The starting design is an antibody Fv directed at a bacterial AsnC family transcriptional regulator.

Target sequence: MGLRAYLLIRIADDVSREQAEKALRQVEGMPEVDFADPVVGSYDLVVMVETAQNAGAVAEQICRLAWVKSLEILKITTSFERHRAPAA

Starting design: VH: EVQLVQSGAEVKKPGESLKISCQSSGYTSTNITMGWVRQMPGKGLEWMGIIYLGDSDTRYSPSFQGQVTISADKSISTAYLQWSSLKASDTAMYYCVRNNRKLSPLTFAYWGQGTLVTVSS VL: AIQLTQSPSSLSASVGDRVTITCRASQGIIDYLAWYQQKPGKAPKLLIYDASTLQSGVPSRFSGSGSGTDFTLTISSLQPEDFATYYCQQNSETPVTFGGGTKVEIK

Folding the sequences together gives this model.
């Protein structure tokens, strides 16, 4: 049980399918990554991370990767609490 | 065959502005990534940044963030590098670079011929 | 940023020699490493990408090896046209970085 987040990733438009498959294997090999799924829609990849301390630091590491165009973090919470400020 | 053709050499004085260009020709995608590399006289290669021509989004090296502006005109597959106020230390060769989509991202298969910028009093 | 350290900074060798140039990354980059050749007055030319894959049109005497942090460019039999400066480059992440270069001179 640690800090958990979904990372919603867009892959750069000039990345081929072959290079995207390599990128998926790279992400799947990271110890903080629970799963990574290619998706169809507004994003190209959904990554679930679990860490003992800081999911934001893992997101920063991933967002620097050469094939990542953009990354949005959705931190997982145990309750639906829209009146409180989300964790940063 | 992809070719990168850069604008010609420039001789400028400190404080002047400058905009140099690089046009990608040949078989090109509308969604390409172009970038700039500096080489100071007698020195190595320094990545300055990239632009995604599809949406004009940019990524800068921290060393060049705020020092230059990278822009593009995707209708003519052209990237630009711009200074608002040149310094003598900007004297260098500037190379335009582009990825080949068959290679890993940010592997620079294509290089322009270079634009020599000389800034002196 | 990922620092790349090239060794040696320069070398002199005879035609026919086997030449080896190393590049060390400050953190693991898997195989996201490219090698470039630059001759005086010319733009760099891509030789090797993904650590070991030879770019189209590059002579087979050039080869690359390594993964993780330690990488090598080898010229199996040096030719007169191989005098140049060689650069490694990581493309694992931004900011993109280059090694300091290795100047190869023919004796």

Numbering runs sequentially along each chain. Binder residues are marked VH or VL, and unmarked residues are the target's. All structures and binding outcomes here are computed, not measured.

CDR-H3 lies against target Asp14, Val15, Gln19, Ala66 and Trp67, while CDR-H2 gathers around Lys69. VL Asp31 and VL Asp50 form salt bridges with the helix residue Lys22, and VL Tyr32 rests against Lys22 and Gln26. CDR-L3 makes backbone hydrogen bonds with Arg64 and Ala66.

Each mutant is built on and compared with the template, the best design so far.

## Mutant 1

Benchmarked against the template, VH Arg59→Tyr + VH Ser104→Phe + VH Pro105→Ile ranks far lower for predicted binding. The original residues hydrogen-bond to the Lys69 backbone, hydrogen-bond to Gln19, and nestle against Val15, Ala66 and Trp67, respectively. The mutant cannot be placed reliably, so its contacts are unknown and no single change can be blamed.

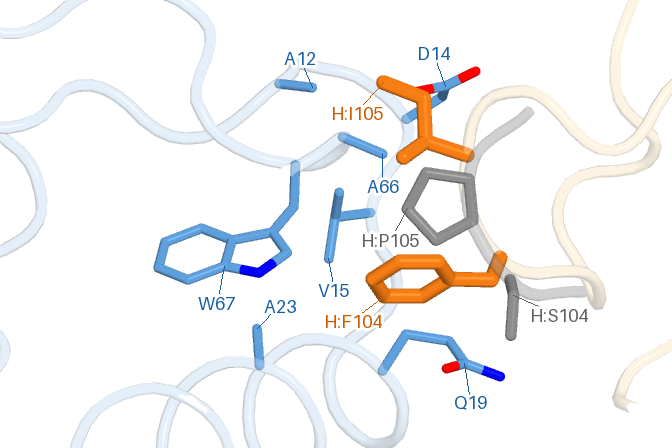
VH Pro105→Ile and VH Ser104→Phe near Val15, Gln19, Ala66 and Trp67, with old side chains gray, new ones orange and target residues blue. Only one of the repeated predictions is pictured each time, with dashes for its possible hydrogen bonds; the text goes by what most predictions agree on, which may be fewer bonds.

## Mutant 2

With VH Asn99→Met + VH Leu103→Met + VL Ser92→Leu in place, the binder is predicted to outbind the template. The CDR-H3 positions only graze Asp14 and Gln19, before and after. VL Leu92 keeps the backbone bond to Ala66 and adds nonpolar contact with Leu65, a plausible but unisolated source of the gain. VH Arg59 also moves from the backbone of Lys69 to that of Cys63. This mutant becomes the template.

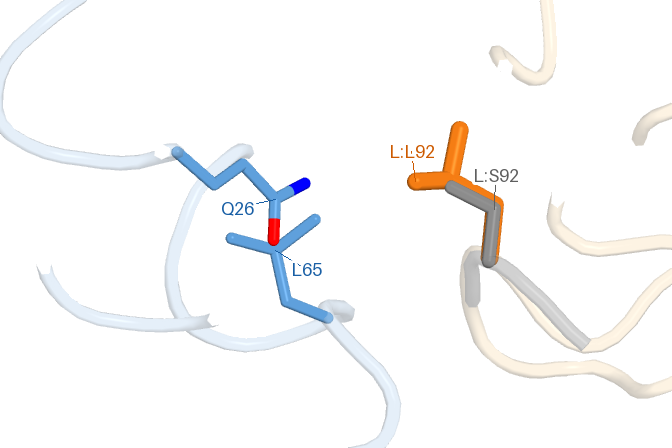
VL Ser92→Leu with Gln26 and Leu65.

## Mutant 3

According to the prediction, VH Ser104→Gly + VL Tyr32→Asp binds worse than the template. Glycine gives up the hydrogen bond to Gln19. Aspartate forms a salt bridge with Lys22 but loses the ring's packing there and its hydrogen bond to Gln26. The new charge pair apparently cannot cover these losses, and the template stays.

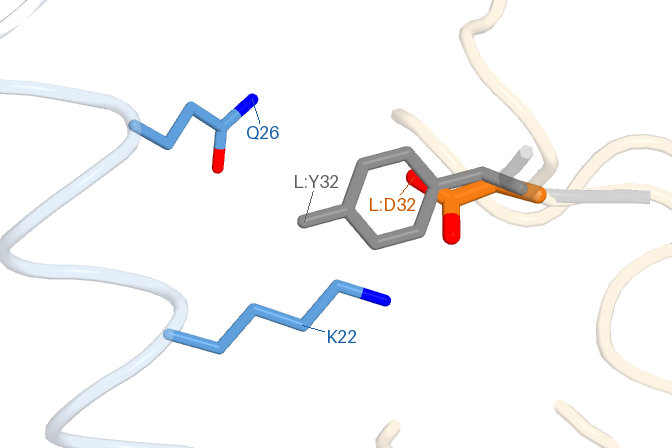
VL Tyr32→Asp with Lys22 and Gln26.

## Mutant 4

VH Leu106→Met + VL Thr94→Val ranks above the template for predicted binding. Methionine meets Ala66 as leucine does. Valine keeps the backbone pairing with Arg64 and trades threonine's additional hydrogen bond for packing against that residue. VH Arg101 gains a salt bridge to Asp14 and a backbone pairing with Ser16, so the benefit may be partly indirect. Both changes are carried forward.

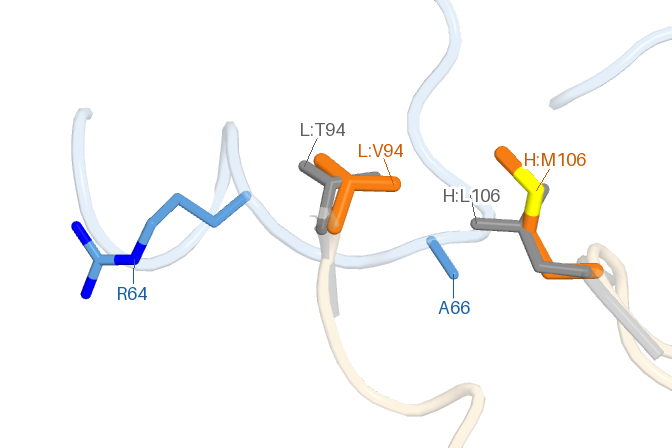
VL Thr94→Val and VH Leu106→Met with Arg64 and Ala66.

## Mutant 5

With VH Ser29→Lys, the binder is expected to roughly match the template. The CDR-H1 serine only skims Asp14, whereas lysine forms a salt bridge with it. That may add little because VH Arg101 already pairs with this charge. The change is not kept.

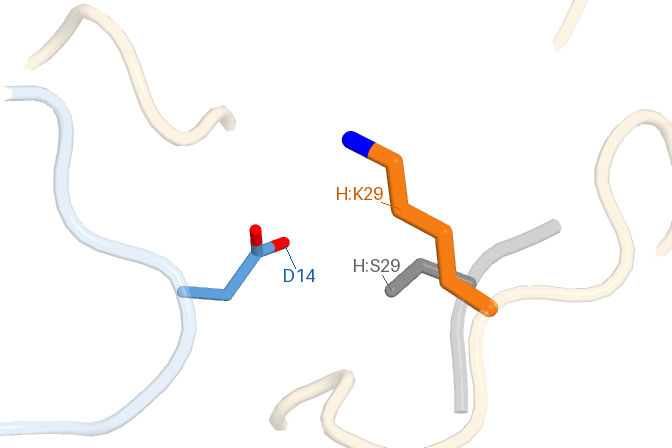
VH Ser29→Lys with Asp14.

## Mutant 6

The prediction has VH Thr33→Tyr + VL Ile30→Asn binding far worse than the template. Threonine hardly reaches Asp13, while tyrosine lies against Ala12 and Asp13 and bonds to the latter's backbone. However, VH Tyr52 loses Ala12 and Lys69, suggesting that the rings compete for space. Asparagine also gives up most of isoleucine's contact with Gln26. Neither change is kept.

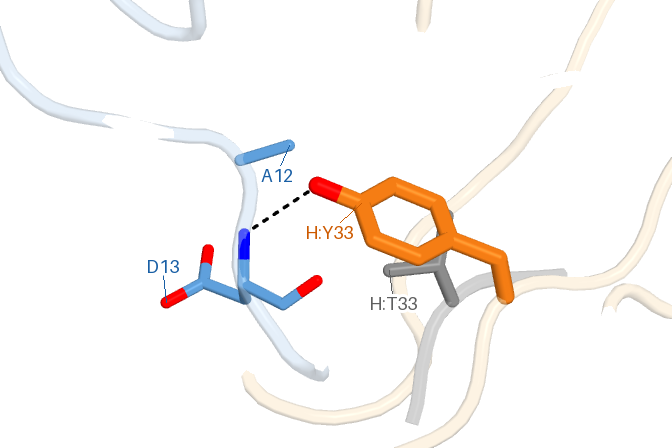
VH Thr33→Tyr with Ala12 and Asp13.

## Mutant 7

Set against the template, VL Tyr32→Thr ranks lower for predicted binding. Tyrosine covers Lys22 and Gln26 and hydrogen-bonds to Gln26, but threonine holds no lasting contact. VH Arg101 also loses its salt bridge to Asp14. This lone change suggests that the ring's reach matters, and tyrosine stays.

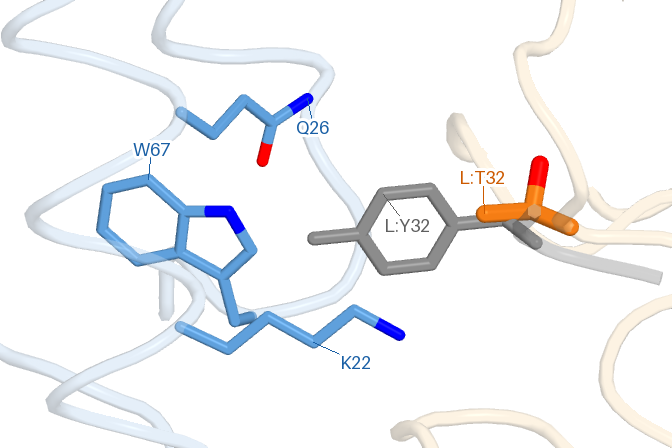
VL Tyr32→Thr with Lys22, Gln26 and Trp67.

## Mutant 8

Carrying VH Tyr52→Gln + VH Arg101→Leu + VL Val94→Asp, the binder is predicted to fall far short of the template. The original residues engage three patches: Ala12, Asp13 and Lys69; Asp14 through Ser16; and Arg64. No trustworthy arrangement emerges for the mutant, perhaps because all are disturbed at once. It is dropped.

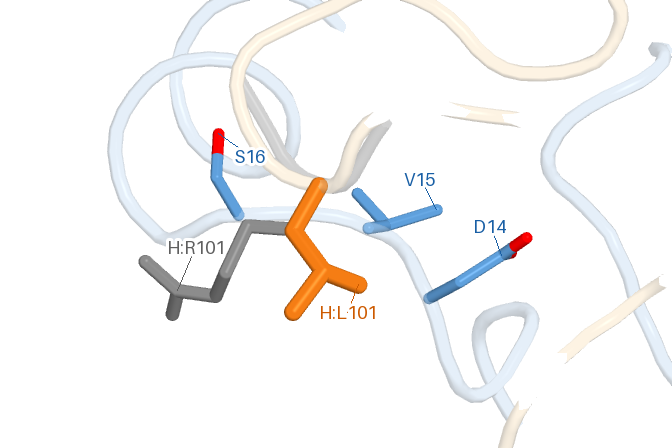
VH Arg101→Leu with Asp14, Val15 and Ser16.

## Mutant 9

According to the prediction, VH Asp57→Val binds much like the template. Valine rests against Lys69, which this CDR-H2 aspartate now only brushes. VH Asp55 gains a salt bridge to Arg10 while VL Ile30 leaves Gln26, and these shifts may offset each other. The template is unchanged.

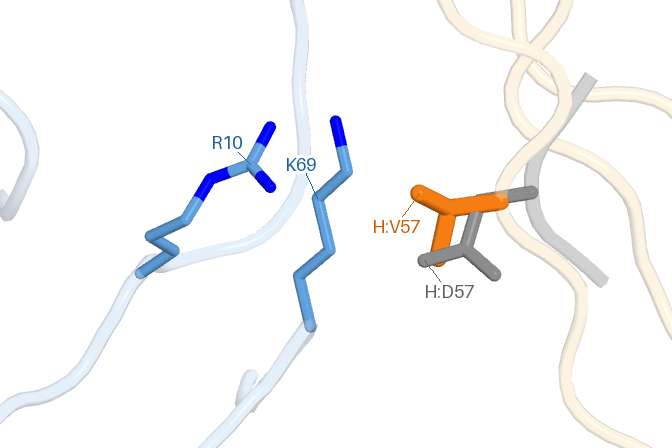
VH Asp57→Val with Arg10 and Lys69.

## Mutant 10

Benchmarked against the template, VH Asp57→Thr ranks about equally for predicted binding. Threonine also makes closer contact with Lys69, and VL Ile30 again leaves Gln26. Acidic, nonpolar and polar residues perform alike here, so the charge seems dispensable. Aspartate remains.

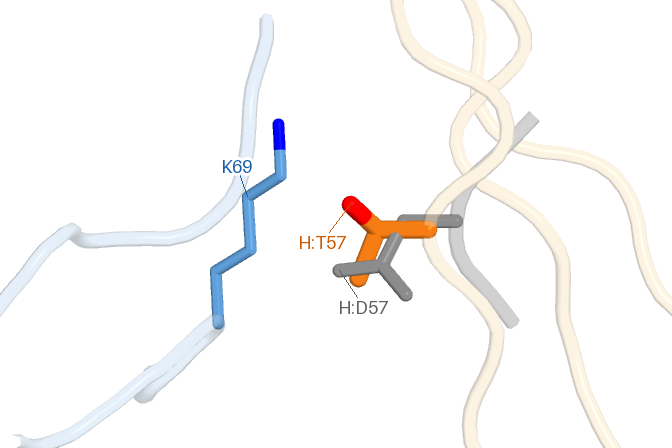
VH Asp57→Thr with Lys69.

## Mutant 11

With VH Arg101→Leu + VH Met106→Trp in place, the binder is expected to underperform the template by a wide margin. Leucine still touches Asp14 and pairs with the Ser16 backbone, but loses the salt bridge and the packing against Val15 and Ser16. Tryptophan keeps contact with Ala66 and adds a bond to its backbone, while VH Arg59 lets go of Cys63 and Leu65. Lost charge or added bulk could be responsible, and both changes are discarded.

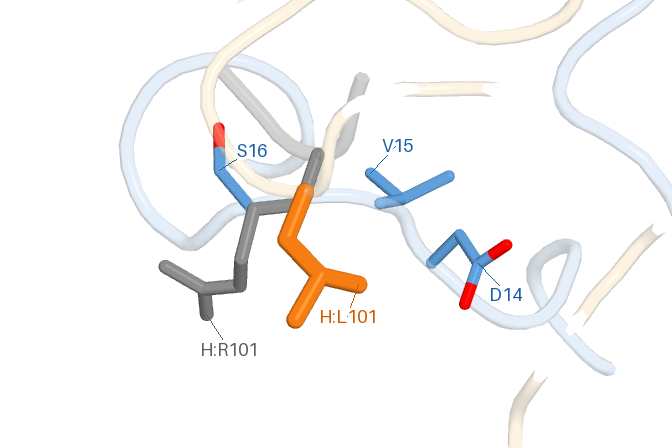
VH Arg101→Leu with Asp14, Val15 and Ser16.

## Mutant 12

VH Thr33→Met + VH Tyr52→Trp is predicted to bind far worse than the template. The methionine position gains a backbone-mediated bond to Asp14, and tryptophan retains Ala12 and Lys69 but not Asp13. VH Arg59 leaves the backbone of Cys63, Leu65 and Val68 for that of Lys69. As in mutant 6, extra bulk may be unseating CDR-H2. The template stays.

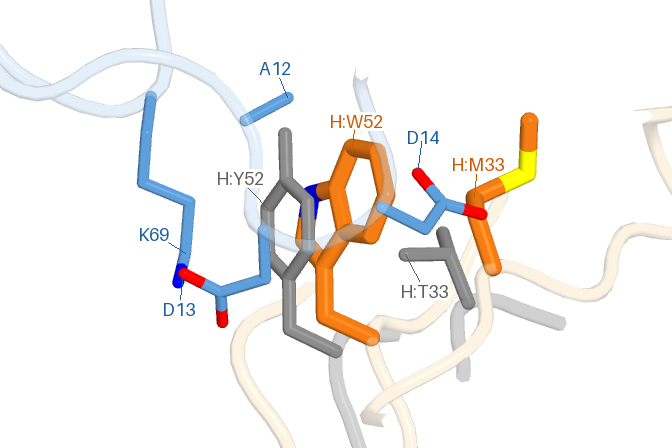
VH Tyr52→Trp and VH Thr33→Met with Ala12, Asp13, Asp14 and Lys69.

## Mutant 13

Compared with the template, VH Lys102→Ser + VH Met103→Leu ranks lower for predicted binding. Serine loses the backbone-mediated bond to Gln19, while the restored leucine, like methionine, scarcely meets Gln19. Neighbouring VH Arg101 loses its salt bridge to Asp14 and its bonds to Ser16, suggesting a shifted loop. Neither change is kept.

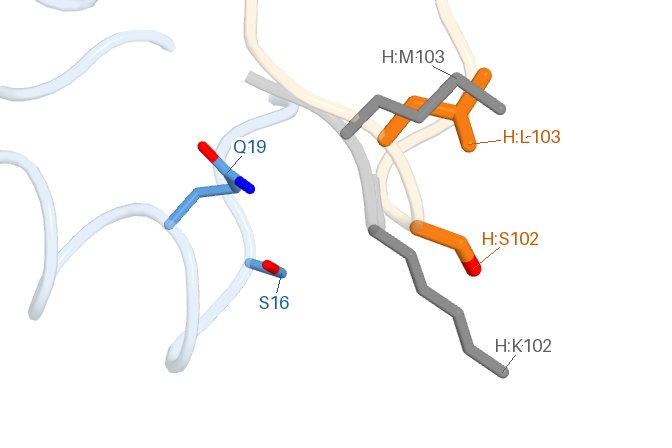
VH Lys102→Ser and VH Met103→Leu with Ser16 and Gln19.

## Mutant 14

With VH Ser104→Gln, the binder is expected to trail far behind the template. The backbone-mediated bond to Gln19 gives way to contact with Lys22. VH Arg101 loosens from Ser16 and VH Pro105 leaves Ala12, so the longer side chain probably displaces CDR-H3. Serine is retained.

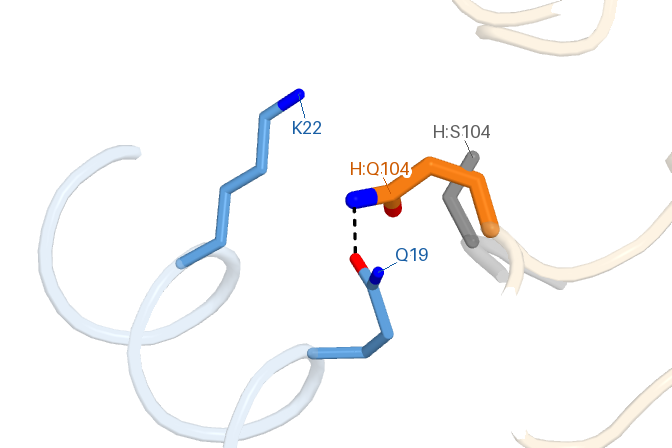
VH Ser104→Gln with Gln19 and Lys22.

## Mutant 15

According to the prediction, VH Ser104→Asp binds far worse than the template. Aspartate forms a salt bridge with Lys22, but the Gln19 bond goes, along with VH Arg101's backbone pairing to Ser16 and VH Pro105's contact with Ala12. Serine's fit in the loop seems worth more than another charge pair, so it stays.

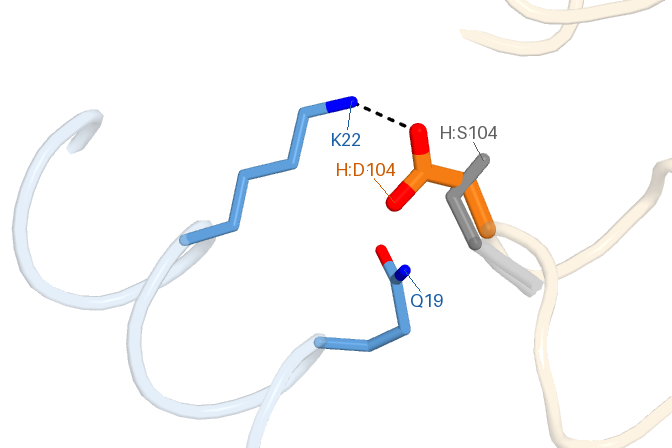
VH Ser104→Asp with Gln19 and Lys22.

## Mutant 16

Benchmarked against the template, VL Leu92→Tyr ranks higher for predicted binding. Both residues lie against Leu65 and pair with the Ala66 backbone, so their own contacts do not explain the gain. The broader ring may cover Leu65 better or adjust the seating, since VL Asp50 now bonds to Gln19 and VH Asp57 meets Lys69. This mutant becomes the template.

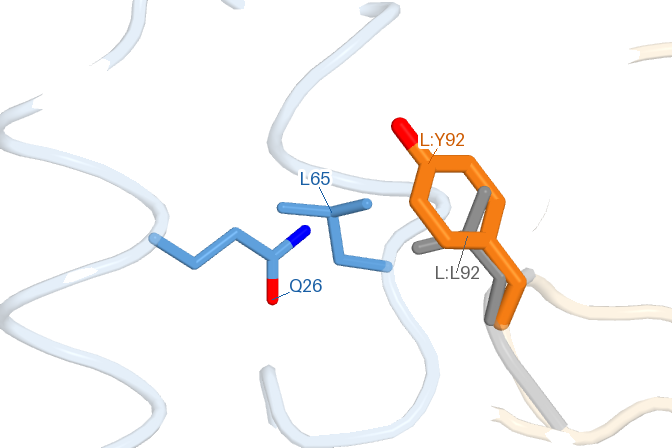
VL Leu92→Tyr with Gln26 and Leu65.

## Mutant 17

With VH Lys102→Gly in place, the binder is predicted to roughly match the template. The backbone-mediated bond to Gln19 survives, so the lysine side chain seems unnecessary. The decline in mutant 13 may therefore stem from serine specifically or from losing VH Met103. The change is not adopted.

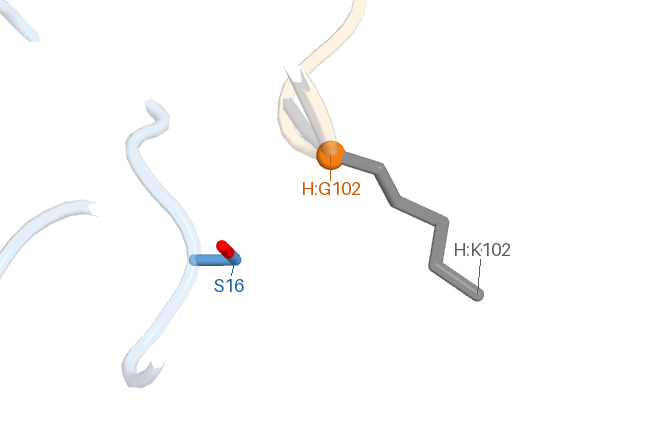
VH Lys102→Gly with Ser16.

## What the predictions favor

The best design is mutant 16, which differs from the start by VH Asn99→Met + VH Leu103→Met + VH Leu106→Met + VL Ser92→Tyr + VL Thr94→Val. It is predicted to bind far better than the start, with a confidently modelled interface.

Final design: VH: EVQLVQSGAEVKKPGESLKISCQSSGYTSTNITMGWVRQMPGKGLEWMGIIYLGDSDTRYSPSFQGQVTISADKSISTAYLQWSSLKASDTAMYYCVRMNRKMSPMTFAYWGQGTLVTVSS VL: AIQLTQSPSSLSASVGDRVTITCRASQGIIDYLAWYQQKPGKAPKLLIYDASTLQSGVPSRFSGSGSGTDFTLTISSLQPEDFATYYCQQNYEVPVTFGGGTKVEIK

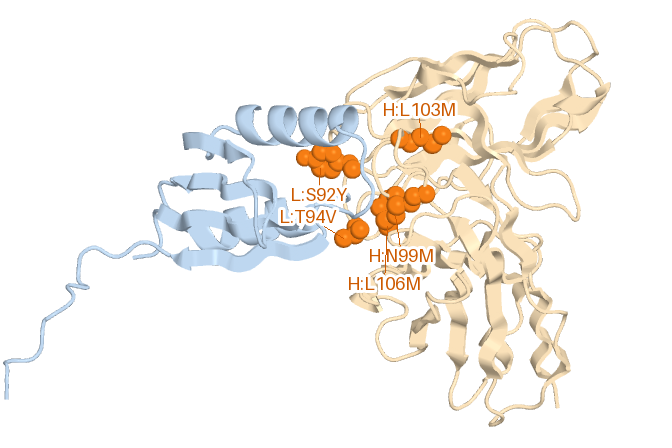
The final complex, with the target pale blue, the binder pale orange and side chains that differ from the start as orange spheres.

The predictions favor a binder that follows the target backbone from Cys63 to Val68, using VH Arg59 and the CDR-L3 main chain, and adds packing alongside. Single changes support tyrosine at VL 92 against Leu65, tyrosine at VL 32 across Lys22 and Gln26, and a small serine at VH 104 beside Gln19.

Combined changes, which are weaker evidence, favor arginine at VH 101 against Asp14 through Ser16, tyrosine at VH 52 between Ala12 and Lys69, and proline at VH 105 by Trp67. They also favor moderate nonpolar side chains at VL 94 and VH 106. VH 29, VH 57 and VH 102 each tolerate at least one substitution without predicted gain.

The things to avoid are larger residues at VH 104, short ones at VL 32 and, less certainly, added bulk around VH 33 and VH 52. Extra salt bridges to Asp14 or Lys22 bring no predicted improvement in these mutants, and the predictions favor preserving the way CDR-H2 and CDR-H3 sit over adding charge pairs.